# Substitutions in a nanobody designed against a lipocalin-like protein

The target is a lipocalin-like domain-containing protein from Flavobacteriaceae.

Target sequence: MKHILFLACILISVSAYSQTEKELIGKWHLIGFTTPEGNKKSIQEEFGTTEVYQIFYKDHVFVSTIGDEEYSGTWELKDNNKELEIETDDGPLRFHVVYADKKKRTISNGMLGTLEYVRAANE

Starting nanobody, numbered sequentially along the chain: EVQLQASGGGLVQAGGSLRLSCAASRSDFEYLTLGWYRQAPGKQRELVASINSNGRTKYPDSVKGRFAISRDNAENTVYLQMNSLKPEDTAVYYCNTRNFATGEFWGQGTQVTVSS

Folding the sequences together gives this model.
Amino acid sequence: MKHILFLACILISVSAYSQTEKELIGKWHLIGFTTPEGNKKSIQEEFGTTEVYQIFYKDHVFVSTIGDEEYSGTWELKDNNKELEIETDDGPLRFHVVYADKKKRTISNGMLGTLEYVRAANE
Amino acid sequence: EVQLQASGGGLVQAGGSLRLSCAASRSDFEYLTLGWYRQAPGKQRELVASINSNGRTKYPDSVKGRFAISRDNAENTVYLQMNSLKPEDTAVYYCNTRNFATGEFWGQGTQVTVSS
Repeated sequence: MKHILFLACILISVSAYSQTEKELIGKWHLIGFTTPEGNKKSIQEEFGTTEVYQIFYKDHVFVSTIGDEEYSGTWELKDNNKELEIETDDGPLRFHVVYADKKKRTISNGMLGTLEYVRAANE
Repeated sequence: EVQLQASGGGLVQAGGSLRLSCAASRSDFEYLTLGWYRQAPGKQRELVASINSNGRTKYPDSVKGRFAISRDNAENTVYLQMNSLKPEDTAVYYCNTRNFATGEFWGQGTQVTVSS
């Protein structure tokens, strides 16, 4: 763990405030979207599909798929793994890590809202 | 379900100018990459301008120096200023928004016709 506050938590419990790279690597299925105003939305209605994924590779390659749309770039964990930065041709976006473990992760951005993912099976 | 409304097309003589606009009804507008595309009869849709959330622009060589994209985040509107228009610029012009987290959305097209 790269964060001193997490060291205090890890001696007693699993921290929910930071994301390790080992845990992040893999494929994640979007299961929850909440607007910045706090309104939970249907994934099908908001994205036109339930097939919405983020994929993080060991070499820091990032891929996002939204149905048939595909986006690629790079990822980096910052601020002692409390923030996730994703850079694509369209520019960088930075998310706060709200929750993370081996099976679930939640990220937020003040203007985009809150996105909840579960680990997907590898193909 | 983003609503994108493109406007400003029309008939113009070669050498003239037009300004296209596209308004989006989204609160996340400032985080989106915005683009203008065109499609002439019998041709594939092609990018003519894009502007990302940081304001970085891209143009193909065919329009570079003549077209300028801009964004107004307060009005949720993207613009395409088209100068020194040529008959080859005749096409239906489309705006879109994209973001790797929220996806891609397209507006309805607006016809631009450049007469010689």

All structures and binding effects described here are computed, not measured.

## Round 1

Asn99 changes to Leu and Thr102 to Val in the binder's CDR3. Asn99 grazes target Tyr71 and Leu93, while Thr102 grazes Phe47, Ile66 and Leu112. Predicted affinity worsens. No reliable pose emerges, so greasier side chains do not automatically suit hydrophobic neighbors, though either substitution could be responsible.

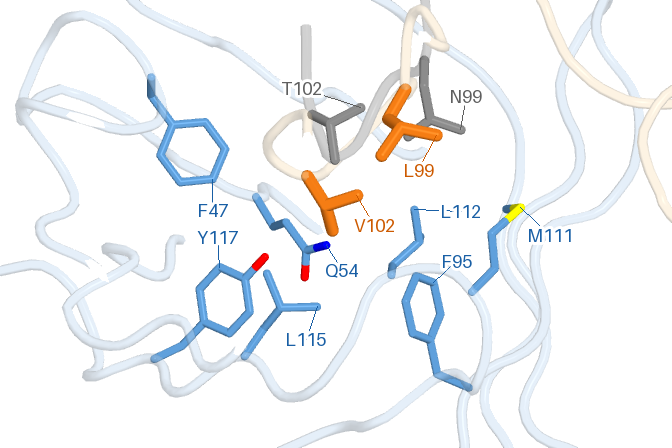
Thr102 to Val and Asn99 to Leu near target Phe47, Phe95 and Leu112, with old side chains gray, new ones orange and target residues blue. Each close-up shows one of several predicted models, with close polar atoms joined by dashes; the description keeps to bonds found in a majority of the models.

## Round 2

Binder Asn52, in CDR2, packs against target Asp90 and changes to Gln; Phe105, which brushes target Glu46, changes to Asn. The modelled grip neither tightens nor loosens appreciably. Gln52 keeps the packing and hydrogen-bonds to the Asp89 backbone, Asn105 has no lasting contact, and binder Glu104 now rests against target Glu69. These shifts may offset one another, and the starting design remains the current lead.

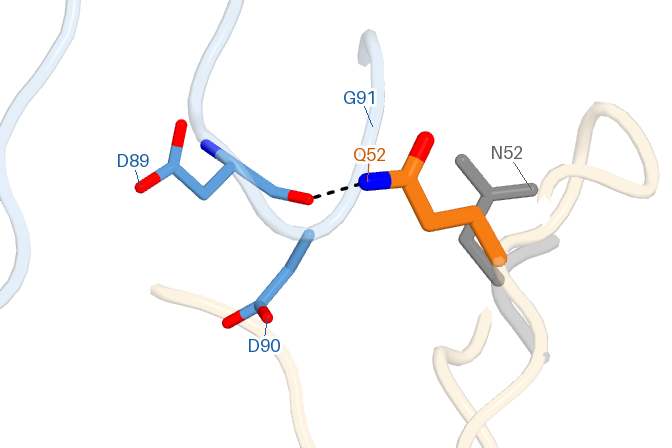
Asn52 to Gln beside target Asp89, Asp90 and Gly91.

## Round 3

Binder Phe100 changes to Val. Its ring sits among target Phe62, Ser64, Tyr71, Ile86, Thr88, Leu93 and Phe95, and its backbone hydrogen-bonds to Ser64. The variant is predicted to underperform the current lead. Its placement is uncertain, probably because valine is too short to fill this largely hydrophobic pocket.

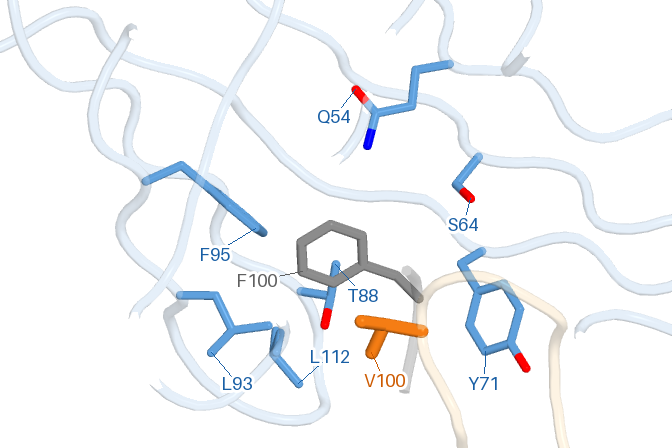
Phe100 to Val, overlaid on the earlier pose, with target Tyr71, Leu93 and Phe95.

## Round 4

In the binder's CDR2, Asn54 changes to Val and Arg56 to Lys. Asn54 skims target Gly91 and Pro92; Arg56 has no steady partner. Computed binding improves greatly, and both substitutions enter the current lead.

Val54 packs on Pro92, while Lys56 stays free. Binder Asn52 and Ser53 gain hydrogen bonds to the backbones of target Asp89 and Asp90, respectively. Binder Thr33 loses its bond to the Asp90 backbone, and Arg98 its packing on that residue. CDR2 appears to seat better on this target loop, although neither substitution is tested alone.

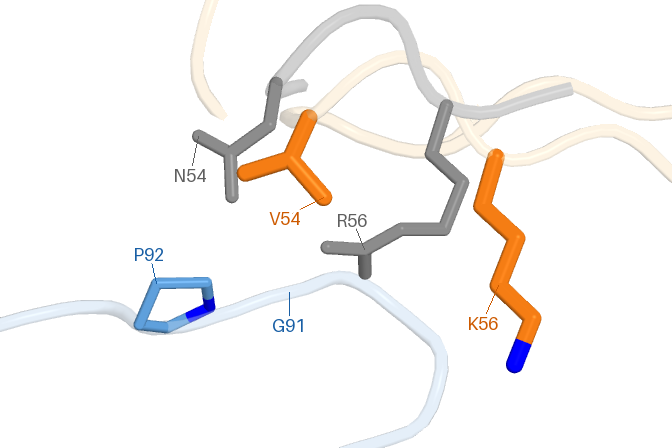
Asn54 to Val and Arg56 to Lys, with target Gly91 and Pro92.

## Round 5

Binder Gly103 changes to Asp and Phe105 to Ile. Gly103 lies lightly against target Ile66, Glu69 and Tyr71, and Phe105 against Glu46. Predicted affinity falls sharply. No dependable pose is found. Aspartate may be repelled by Glu69 or distort a turn that needs glycine, but Ile105 could also contribute.

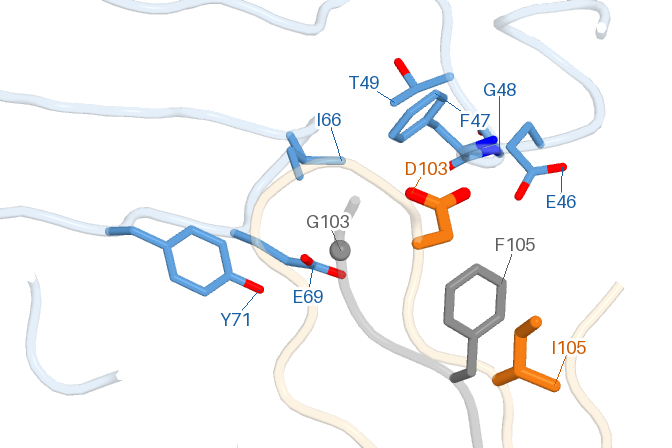
Gly103 to Asp and Phe105 to Ile, overlaid on the earlier pose, with target Glu46, Ile66, Glu69 and Tyr71.

## Round 6

Binder Ser53, hydrogen-bonded to the target's Asp90 backbone, changes to His, and the pocket residue Phe100 to Trp. The modelled grip loosens, and the current lead stands.

His53 bonds to the Asp90 and Pro92 backbones and packs on Gly91 and Pro92, but the backbone-to-backbone bond with Asp90 disappears. Trp100 keeps the pocket contacts and also packs on Asp90. Binder Ser27 loses a hydrogen bond to the target's Met111 backbone. The bulkier pair may displace the binder despite touching more of the target.

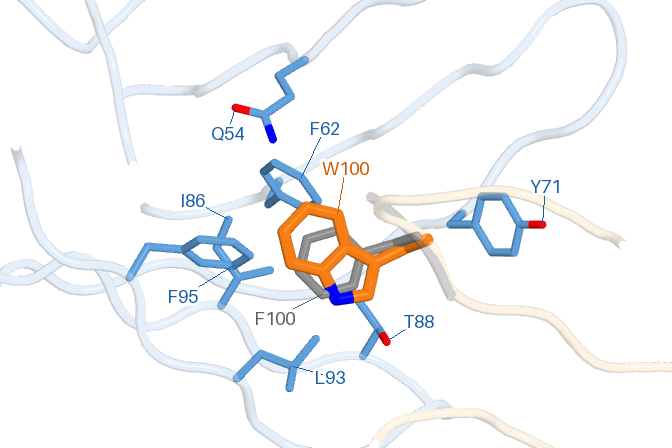
Phe100 to Trp among target Phe62, Tyr71, Ile86 and Phe95.

## Round 7

Binder Phe100, in the pocket lined by target Phe62, Ile86 and Phe95, changes to Tyr. This variant is predicted to fall far short of the current lead. It has no convincing pose. Since the larger tryptophan can still enter, the likely difficulty is burying a hydroxyl at the ring's tip.

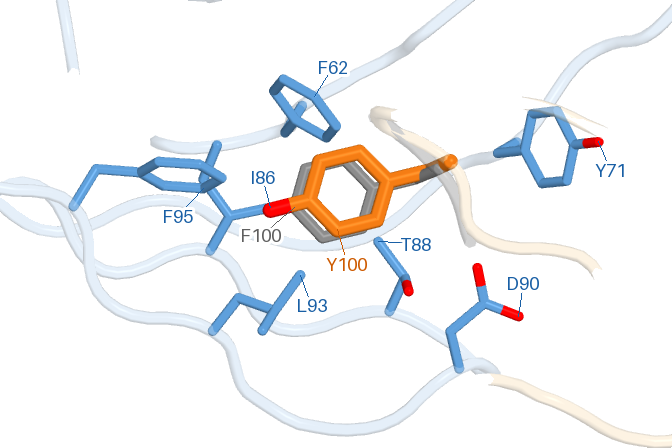
Phe100 to Tyr among target Phe62, Ile86, Leu93 and Phe95.

## Round 8

Binder Asn52 changes to Tyr and Ser53 to Leu. Asn52 bonds to the target's Asp89 backbone and packs on Asp90, whose backbone Ser53 holds. Computed binding weakens greatly. The complex is poorly defined, perhaps because these larger, less polar residues disrupt the hydrogen bonding along the loop.

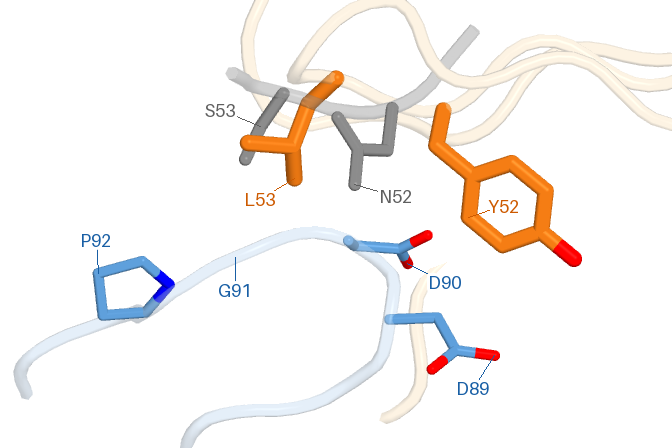
Asn52 to Tyr and Ser53 to Leu beside target Asp89 through Pro92.

## Round 9

Binder Thr102, in light contact with target Phe47, Ile66 and Leu112, changes to Asn. Predicted affinity declines. Asn102 grazes the same residues plus Phe33, and binder Ser27 loses its bond to the target's Met111 backbone. An amide may suit these nonpolar surroundings poorly, but polarity alone cannot explain the loss with valine and Leu99 in round 1.

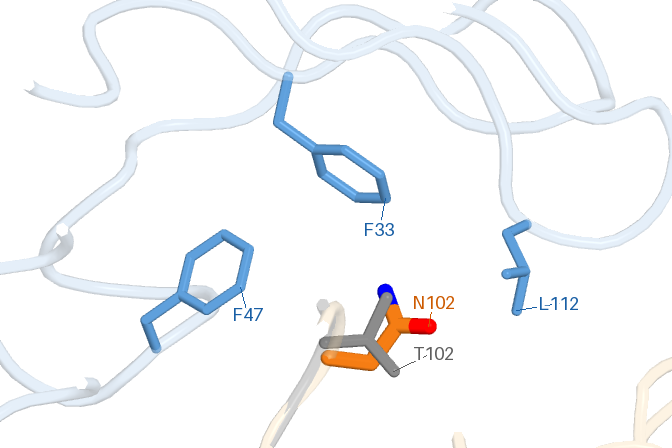
Thr102 to Asn near target Phe33, Phe47 and Leu112.

## Round 10

Binder Val54, packed on target Pro92, changes to Thr. Ala101, which grazes target Phe47, Ile66, Phe95 and Leu115, changes to Asn. The modelled grip tightens, and the pair joins the current lead.

Thr54 only skims Gly91 and Pro92, and binder Asp28 stops packing on target Met111. Asn101 extends its light contacts to Gln54, Leu112 and Tyr117. It may fill space that alanine leaves empty, but the two effects cannot be separated.

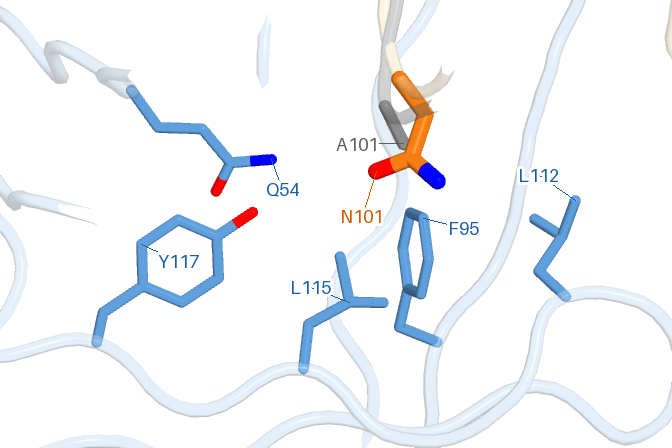
Ala101 to Asn near target Gln54, Leu112, Leu115 and Tyr117.

## Round 11

Binder Thr54, beside target Gly91 and Pro92, changes to Ala. Arg98, which packs on target Tyr71 and forms a salt bridge with Asp90, changes to Phe. The variant is predicted to trail the current lead by a wide margin. No clear pose results. Phenylalanine cannot pair with a carboxylate, making the lost salt bridge a plausible cause, though Ala54 is not excluded.

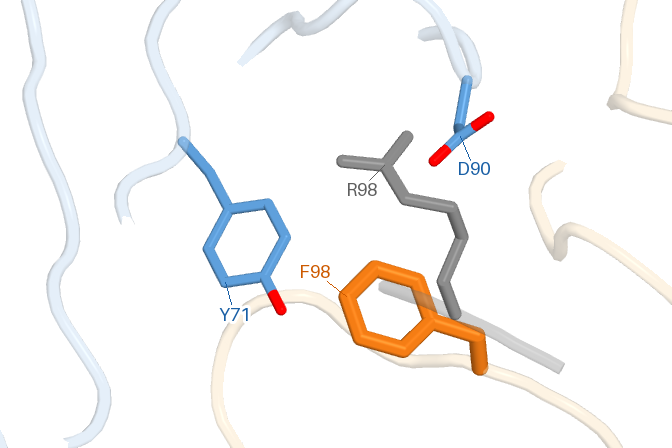
Arg98 to Phe beside target Tyr71 and Asp90.

## Round 12

Binder Asp28, a CDR1 residue resting on target Leu112, changes to Glu, and Arg98, the partner of target Asp90, to Pro. Computed binding is much weaker. The binder finds no settled position. Proline both removes the charge and constrains the backbone, probably a greater disturbance than lengthening Asp28.

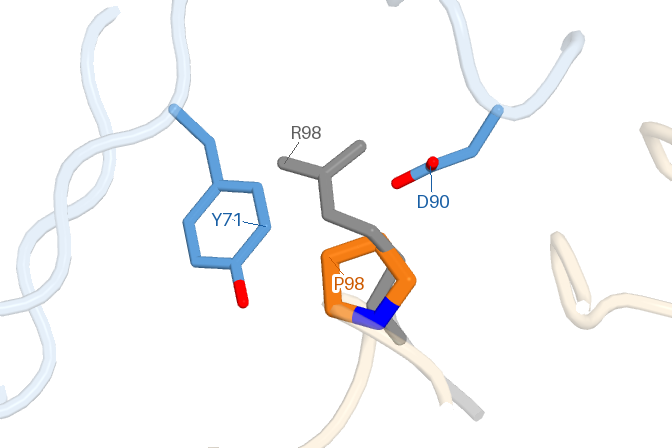
Arg98 to Pro, overlaid on the earlier pose, with target Tyr71 and Asp90.

## Round 13

Binder Asn99, lightly touching target Tyr71, Asp90 and Leu93, changes to Arg. Predicted affinity drops steeply. Despite the nearby negative charge, no reliable pose forms. Asparagine may help shape CDR3 in a way its sparse target contacts do not reveal.

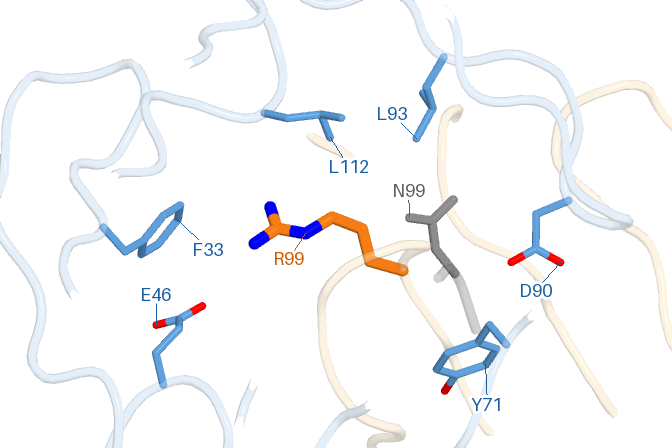
Asn99 to Arg with target Tyr71, Asp90 and Leu93.

## Round 14

Binder Tyr31, in CDR1, packs on target Leu93, Met111 and Leu112 and changes to Ile. The modelled grip tightens, and Ile31 is carried into the current lead.

Isoleucine keeps Leu93 and Leu112 but releases Met111, while binder Asn101 now packs on Leu112. A compact aliphatic side chain apparently fits these leucines better and may let CDR3 settle closer.

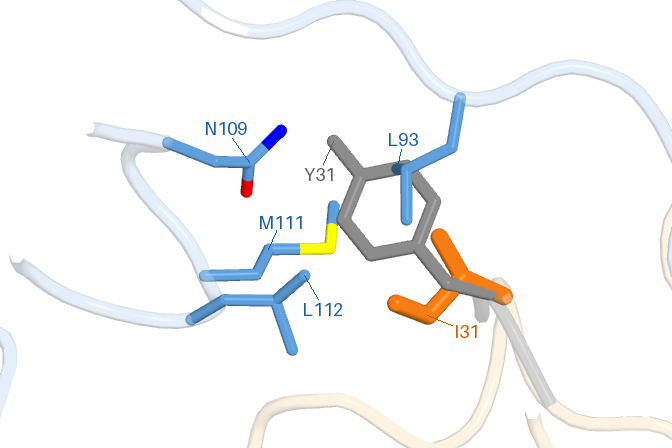
Tyr31 to Ile beside target Leu93, Met111 and Leu112.

## Round 15

Binder Asn52, bonded to the target's Asp89 backbone, changes to Leu, and Thr54, near target Pro92, to Ile. The variant is predicted to perform far below the current lead. Its pose is unresolved. Position 54 has already accepted nonpolar valine, so losing the amide at 52 is the likelier cause, though isoleucine's extra bulk may matter.

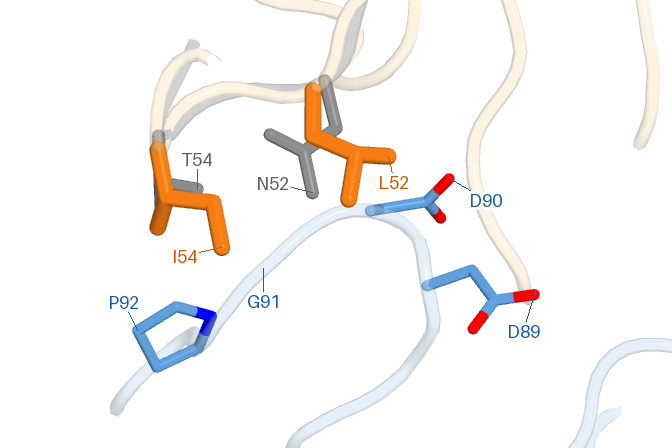
Asn52 to Leu and Thr54 to Ile, overlaid on the earlier pose, with target Asp89 through Pro92.

## Round 16

Binder Asn99, grazing target Tyr71, Asp90 and Leu93, changes to Trp. Glu104, whose backbone bonds to target Glu69 despite their like charges, changes to His. Computed binding weakens severely. With no trustworthy pose, any benefit of removing the repulsion is hidden; replacing Asn99 may again disturb CDR3.

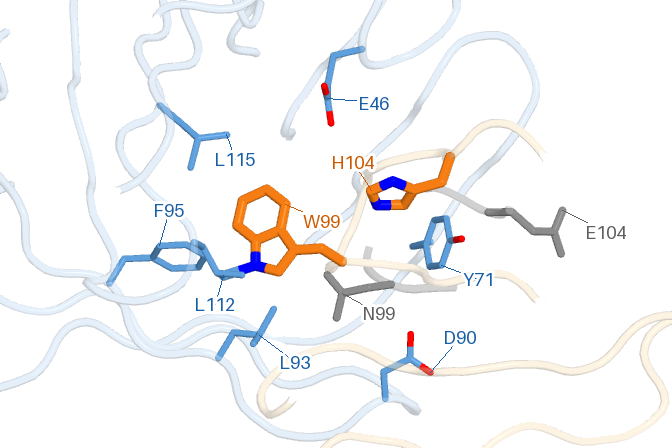
Asn99 to Trp and Glu104 to His, with target Tyr71, Asp90 and Leu93.

## Round 17

Binder Ile31, packed on target Leu93 and Leu112, changes to Ala, and Arg98, which engages Tyr71 and Asp90, to Phe. Predicted affinity is far lower. No stable placement emerges. The pair shrinks a hydrophobic contact and removes a salt bridge, and either loss might suffice.

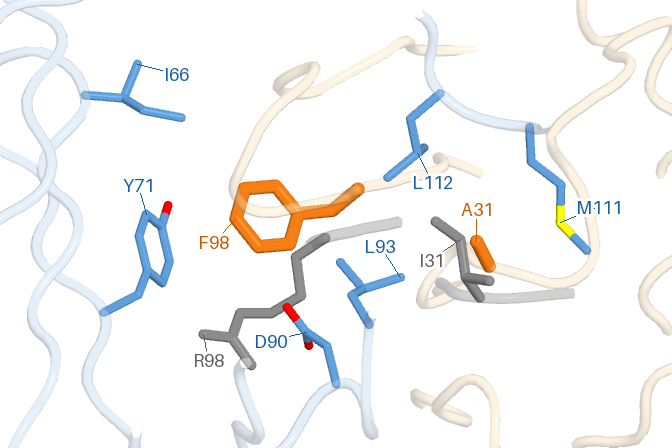
Ile31 to Ala and Arg98 to Phe, with target Tyr71, Asp90, Leu93 and Leu112.

## Round 18

Binder Ser53, hydrogen-bonded to the target's Asp90 backbone, changes to Leu. The modelled grip loosens drastically. The pose becomes uncertain, so this substitution could by itself account for round 8. Histidine retained a pose here, suggesting that leucine's inability to hydrogen-bond through its side chain matters more than size alone.

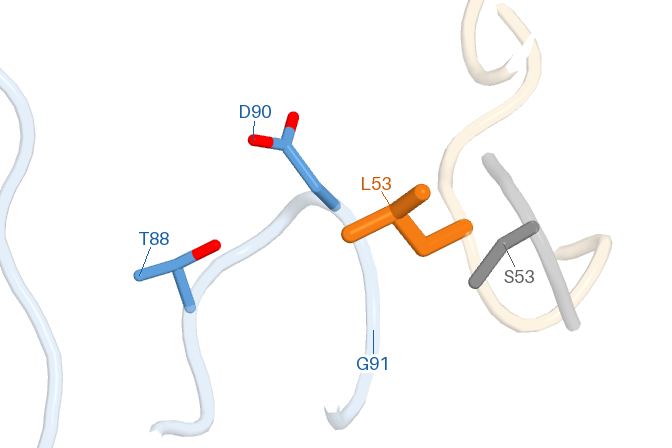
Ser53 to Leu, overlaid on the earlier pose, with target Thr88, Asp90 and Gly91.

## The final design

The best design is the lead from round 14, carrying Tyr31 to Ile, Asn54 to Thr, Arg56 to Lys and Ala101 to Asn. It is predicted to bind far better than the starting nanobody, with moderate confidence in the interface.

Final sequence: EVQLQASGGGLVQAGGSLRLSCAASRSDFEILTLGWYRQAPGKQRELVASINSTGKTKYPDSVKGRFAISRDNAENTVYLQMNSLKPEDTAVYYCNTRNFNTGEFWGQGTQVTVSS

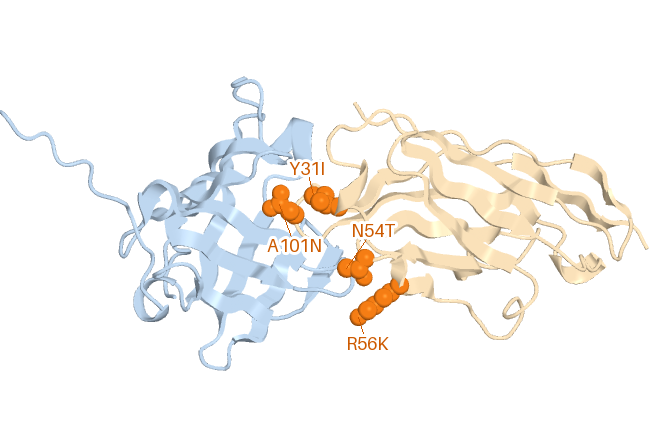
The final complex, with the target pale blue, the binder pale orange and side chains that differ from the start as orange spheres.

## What the target wants

The predictions favor phenylalanine at binder position 100, filling the pocket around target Phe62, Tyr71, Ile86, Leu93 and Phe95. Beside it, they favor aliphatic Ile31 against target Leu93 and Leu112, with Asn101 packing on Leu112 and Leu115.

The target's acidic loop calls for polar and positive partners. In the final model, binder Asn52 and Ser53 bond to its backbone, Thr33 bonds to Asp90, and Arg98 and Lys58 form salt bridges with Asp90 and Asp89, respectively. Valine or threonine suits binder position 54, near target Pro92.

The predictions argue against valine or tyrosine at binder position 100, leucine at 53, arginine at 99 and asparagine at 102. On the weaker evidence of paired substitutions, they also discourage removing the amide at 52, replacing Arg98 or putting an acid at 103. Even lightly touching CDR3 residues deserve caution, since they may hold the loop in shape.